The binder covered a largely strand-built surface of a DUF3247 family protein from Lysobacter, along with neighboring loops and a proline-rich stretch near the end of the chain. The target sequence used here may be one domain of that protein.

Target: MSRKIEHVHTDPAAIARIQERIEQLPGGAHVSLLMEDGEEIEGIVVVRPSAQLFFGPDGTEGTNARVRLSQPAMYQPESVANTDVWLDRIVLVRRLDPEPQPLPAPGH

Starting minibinder, 88 residues: HITVQVREASGYVYVNIYDERRNQLYMFFFPRDKRYRDERGRWFVYVYEVRRMPDGRVEVKRYRLYIPRDASIDEIADKIIEEARRAL

Modelled complex:
Amino acid sequence: MSRKIEHVHTDPAAIARIQERIEQLPGGAHVSLLMEDGEEIEGIVVVRPSAQLFFGPDGTEGTNARVRLSQPAMYQPESVANTDVWLDRIVLVRRLDPEPQPLPAPGH
Amino acid sequence: HITVQVREASGYVYVNIYDERRNQLYMFFFPRDKRYRDERGRWFVYVYEVRRMPDGRVEVKRYRLYIPRDASIDEIADKIIEEARRAL
Repeated sequence: MSRKIEHVHTDPAAIARIQERIEQLPGGAHVSLLMEDGEEIEGIVVVRPSAQLFFGPDGTEGTNARVRLSQPAMYQPESVANTDVWLDRIVLVRRLDPEPQPLPAPGH
Repeated sequence: HITVQVREASGYVYVNIYDERRNQLYMFFFPRDKRYRDERGRWFVYVYEVRRMPDGRVEVKRYRLYIPRDASIDEIADKIIEEARRAL
């Protein structure tokens, strides 16, 4: 397993932003992500991401997180594809599905 | 033994189904304004089914739901519910 990646973070503010993104990305959420380059990526969160330690290009050990989104293929609408996204590159998370309301449950 | 919520948001229609027998929540959604025709001229929408698997990962499936040309949003949601009741 490779633990070397392009960007890692050691400063508390960057780590706090990564943790905030993790809170915004529960498994099953339908989201739109605005990326640093202006791209928007839409999909269903496969599993809530977790912060992990990696090594950057200079050997510094630091924090990042990756989320997998499942989304329809743009030019093959009958297929579903996955996209991996690094949380430090996300500018904004927008939740597309409505926030859950409590469902009626018998006897509780 | 199912509970259903139908909600519209973000250009999608979401159909949430709680299956009490399996203690499982399913979410289905389809784009509000995108309808397609197959090679025979039959109208359909793509429906996305979102399920939580036993390992905690979420799986997404997509399928064609055939509809009358003039089907309303409510008629499409009802058809999803009917097919889900039969499969559940």

All structures were modeled, and every verdict on binding was a prediction drawn from those models rather than a measurement. Each trial mutated the incumbent, the best binder so far, and was compared with it.

Trial 1, V58F, ranked better. On binder strand 6, valine had rested against target G27, G28 and V46, with a backbone-to-backbone hydrogen bond to V46, and phenylalanine kept all of these. Elsewhere, binder M27 reached target D97 and binder R62 reached target P72, while binder T3 left target P104 and binder R52 lost its bond to the target G27 backbone. These exchanges did not clearly explain the gain. V58F was carried forward.

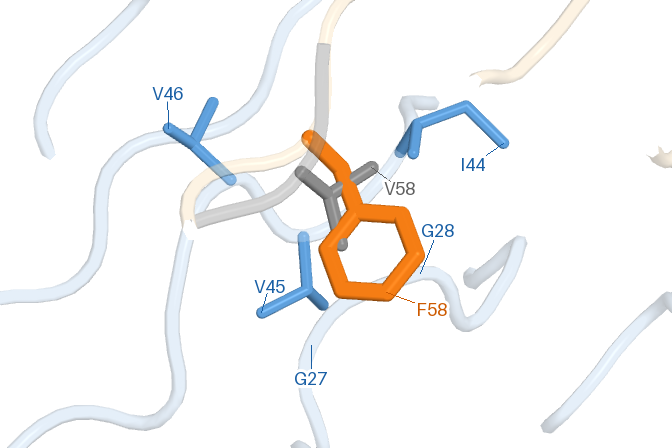
V58F beside target G27, G28 and V46, with the old side chain gray, the new one orange and target residues blue. Only one of the repeated predictions is pictured each time, with dashes for its possible hydrogen bonds; the discussion ignores those that don't recur across predictions.

Trial 2, A9Y/F58T, was predicted to be strongly deleterious. On binder strand 1, alanine had touched target P98, and tyrosine added L96 and D97. Binder T58 gave up target G27 but formed hydrogen bonds to the backbone of G28 and V46, and binder R62 left target P72. The added contacts evidently did not compensate, though this trial alone could not divide the penalty between the mutations. Neither was kept.

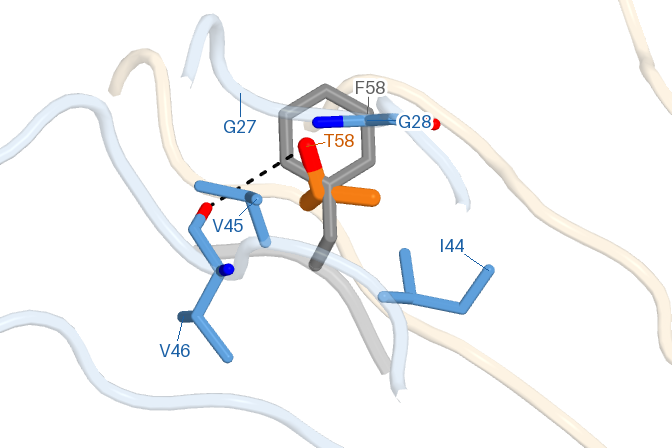
F58T with target G27, G28 and I44 through V46.

Trial 3, Q5S, was predicted to be neutral. In the incumbent, this strand 1 glutamine only grazed target Q101, as did serine, so there was probably little to lose by shortening it. The binder retained Q5.

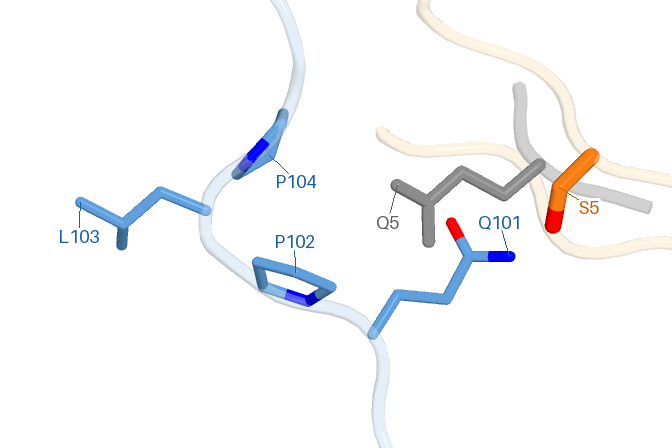
Q5S near target Q101 through P104.

Trial 4, M27N, ranked about level with the incumbent. Methionine on binder strand 3 had leaned on target D97, whereas the shorter, polar asparagine found no lasting partner. Binder Y14 also stopped packing against target L96, while binder R62 gained a hydrogen bond to the target Q76 backbone. The methionine contact appeared dispensable, but the mutation was not adopted.

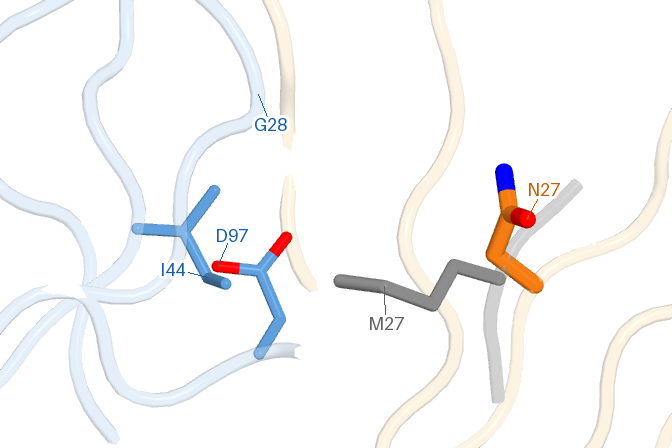
M27N with target G28, I44 and D97.

Trial 5, F58T alone, was expected to reduce affinity. Threonine again lost target G27 and hydrogen-bonded to the backbone of G28 and V46, while binder R57 slipped off target V46. A hydroxyl must shed water to enter an interface, and the new bonds may not have repaid that cost. The drop was smaller than in trial 2, suggesting that A9Y had added harm there. F58 stayed.

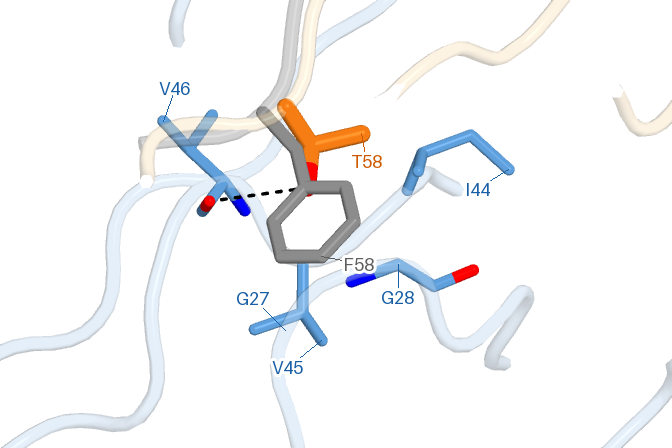
F58T facing target G27, G28 and V46.

Trial 6, R22G/R62I, was computed to be favorable. Binder position 22, in a loop, had no persistent target contact with either residue. On strand 6, arginine had lain against target P72, and isoleucine reached P77 and E78 as well. A compact hydrophobic side chain plausibly suited the proline rings better than a long, charged one, but neither mutation was tested alone, so credit belonged to the pair. Both entered the incumbent.

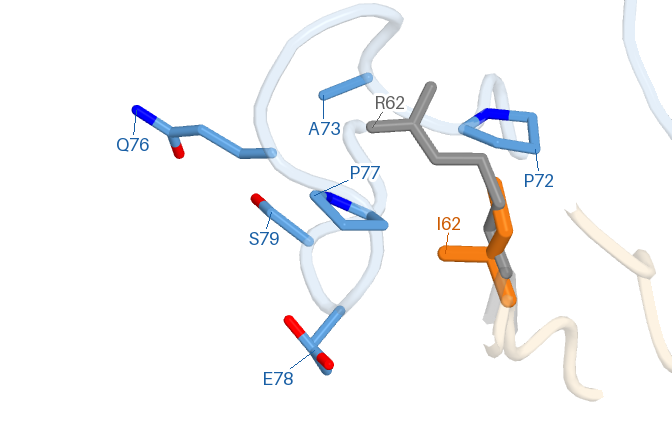
R62I among target P72, P77, E78 and their neighbors.

Trial 7, the reversion F58V, left predicted affinity about unchanged. Valine lost target G27, kept G28 and the backbone bond to V46, and packed against V46. Binder R52 recovered its bond to the target G27 backbone, while binder R57 left target V46. The advantage of phenylalanine in trial 1 thus seemed to depend on the surrounding sequence. The incumbent stood.

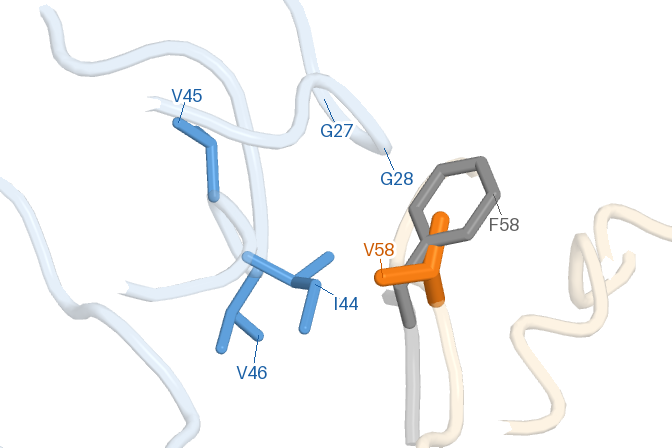
F58V alongside target G27, G28 and V46.

Trial 8, R57K, was computed to be neutral. Both side chains on binder strand 6 touched target V46, and lysine no longer placed a positive charge close to target R68. That apparent repulsion was probably minor, and R57 remained.

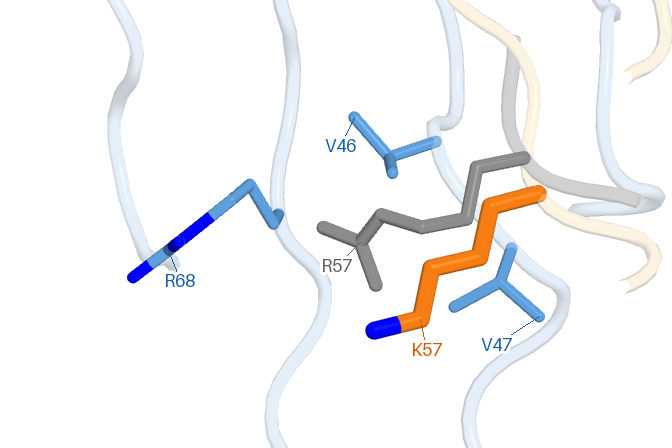
R57K near target V46, V47 and R68.

Trial 9, E49V, made no appreciable difference to the ranking. Neither residue at this strand 5 position engaged the target steadily, which likely explained why the charge could go. Binder Y12 gained packing against target E42, but the mutation was set aside.

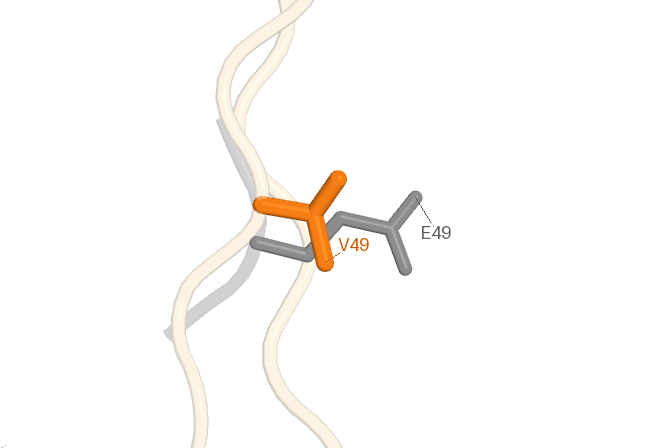
E49V, with no target residue close enough to be drawn.

Trial 10, A9V, was expected to leave affinity much the same. Valine on binder strand 1 met target P98 just as alanine had, its extra methyl groups finding no new partner. A9 was retained.

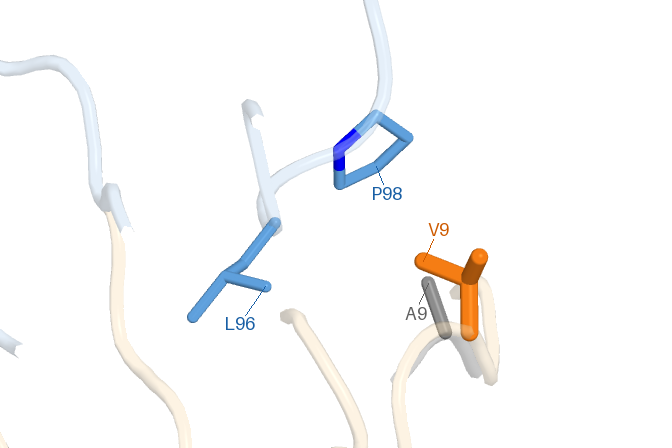
A9V beside target L96 and P98.

Trial 11, F29Q, was predicted to be neutral. The ring on binder strand 3 had covered target H30 and I44. Glutamine lost I44 but stayed against H30 and hydrogen-bonded to it, so a polar interaction may have offset the lost hydrophobic one. The incumbent kept F29.

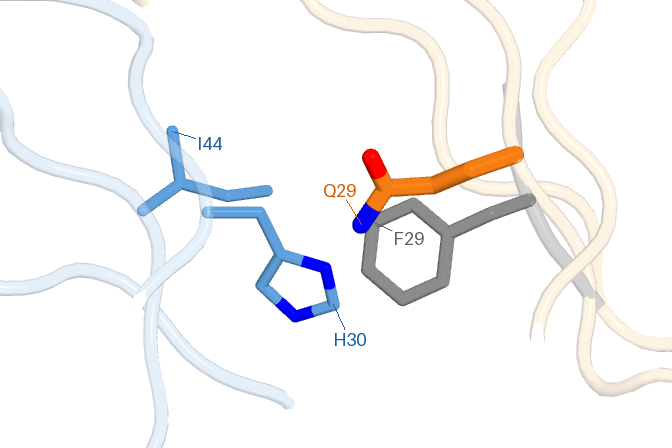
F29Q with target H30 and I44.

Trial 12, Y12L/V50Y, ranked far worse. Tyrosine on binder strand 2 had pressed against target H30 and hydrogen-bonded to E42, whereas leucine merely brushed target P72 and M74 in a shifted pose. On strand 5, binder position 50 traded target I44 for G28. Binder S10 and Y14 both lost their bonds to the target L96 backbone. Removing an anchoring tyrosine, adding bulk at position 50, or both could have displaced the binder. The pair was discarded.

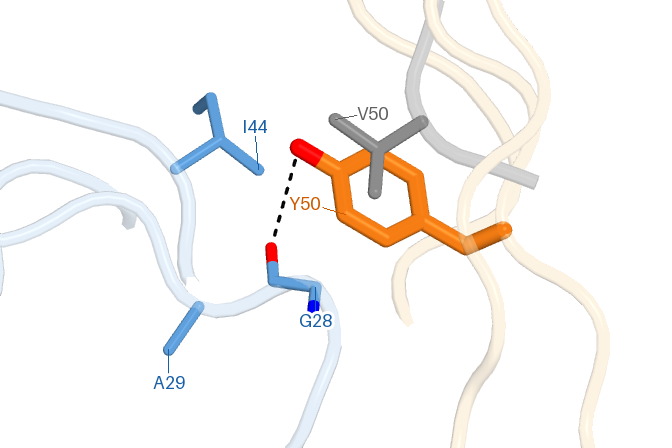
V50Y near target G28, A29 and I44.

Trial 13, R7K/Y14Q, was expected to reduce affinity sharply. Binder R7, on strand 1, had lain along target P98 and bonded to the E99 backbone. Binder Y14, on strand 2, had nestled among target H30, L96, D97 and P98, with hydrogen bonds to H30 and the L96 backbone. The variant could not be placed reliably on the target, leaving its contacts unknown. Losing the guanidinium and the aromatic ring together may have loosened the hold on the proline-rich stretch. Neither mutation was kept.

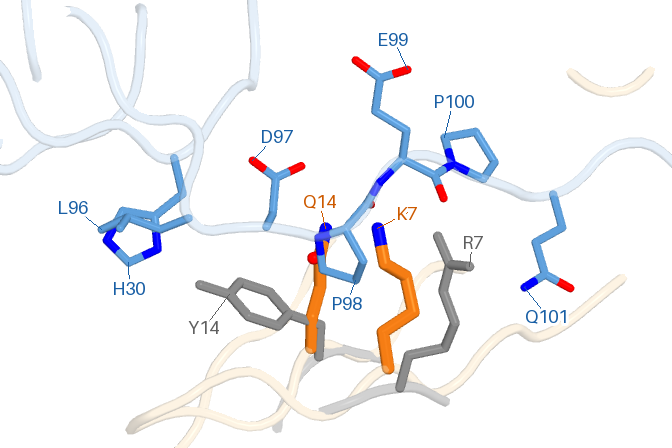
R7K/Y14Q laid onto the earlier design's pose, with target H30 and L96 through Q101.

Trial 14, V50A, ranked alongside the incumbent. Valine on binder strand 5 had sat against target I44, which alanine scarcely reached. That contact seemed to matter little, so its loss alone was unlikely to explain trial 12. V50 stayed.

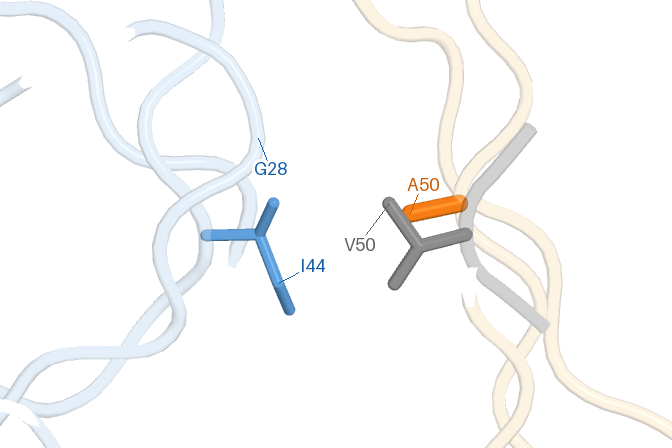
V50A beside target G28 and I44.

Trial 15, Y48I, was predicted to be beneficial. Tyrosine on binder strand 5 had contacted target P72, and isoleucine engaged both P72 and M74. Binder P31, Y46 and I62 also closed around target M74, with the latter two leaving target P77. The smaller, branched side chain may have made room for the methionine to settle into a hydrophobic cluster. Y48I was carried forward.

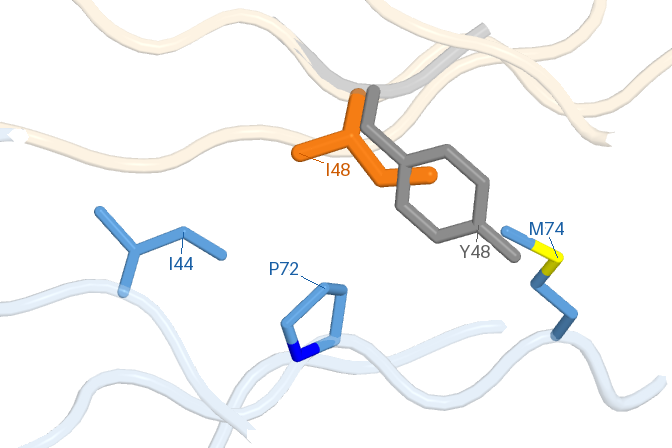
Y48I with target I44, P72 and M74.

Trial 16, M27L/F58A, was computed to be neutral. Leucine on binder strand 3 preserved the contact with target D97. Alanine on strand 6 lost target G27 and G28 but kept both the packing and the backbone bond with V46. Binder V50 reached target G28 and binder R52 bonded to the target G27 backbone, perhaps making up for the missing ring. The pair was not adopted.

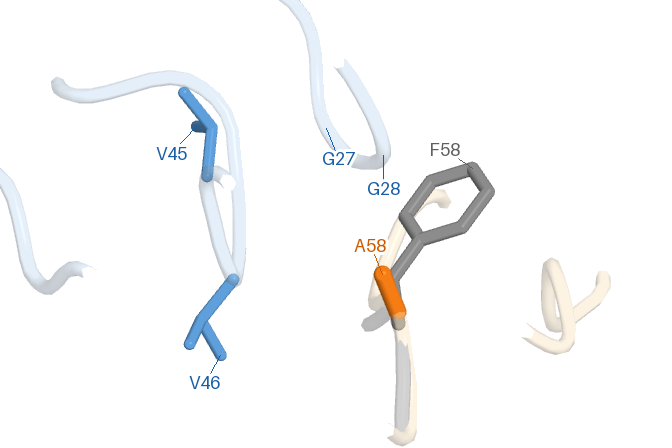
F58A facing target G27, G28, V45 and V46.

The best design was the incumbent from trial 15, carrying R22G/Y48I/V58F/R62I. It ranked far better than the start, and its interface was predicted with confidence.

Final sequence: HITVQVREASGYVYVNIYDERGNQLYMFFFPRDKRYRDERGRWFVYVIEVRRMPDGRFEVKIYRLYIPRDASIDEIADKIIEEARRAL

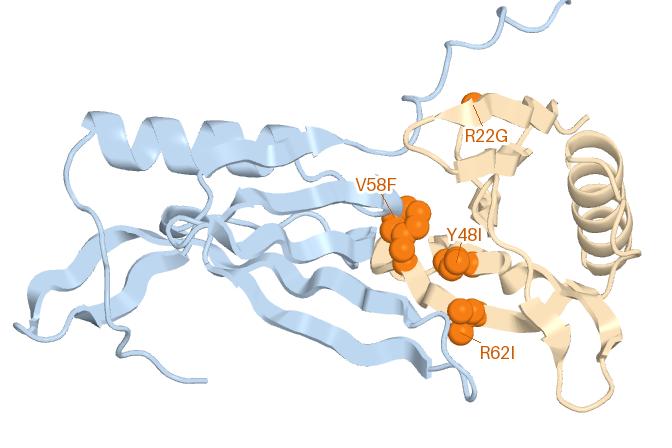
The whole final complex, with the target pale blue, the binder pale orange and the side chains that differ from the start as orange spheres.

Taken together, the predictions favored branched hydrophobic side chains around target P72 and M74: isoleucine at binder position 48 and, on evidence shared with R22G, at 62. Nearby, binder V60 covered target I44, S70, P72 and V80, while binder Y46 and R64 held target E78 by a hydrogen bond and a salt bridge, though these three were never varied. Binder position 58 paired its backbone with target V46 whichever residue was tried. A nonpolar side chain was preferred there, with no consistent need for a large one.

The predictions also favored keeping binder R7, Y12 and Y14, which combined packing with hydrogen bonds across target H30, E42 and L96 through E99, although each was changed only within a pair. Binder positions 5, 27, 29, 49 and 57 tolerated the substitutions tried, and positions 9 and 50 accepted either alanine or valine. The changes to avoid, as modeled, were threonine at 58, especially with tyrosine at 9, and the pairs Y12L/V50Y and R7K/Y14Q.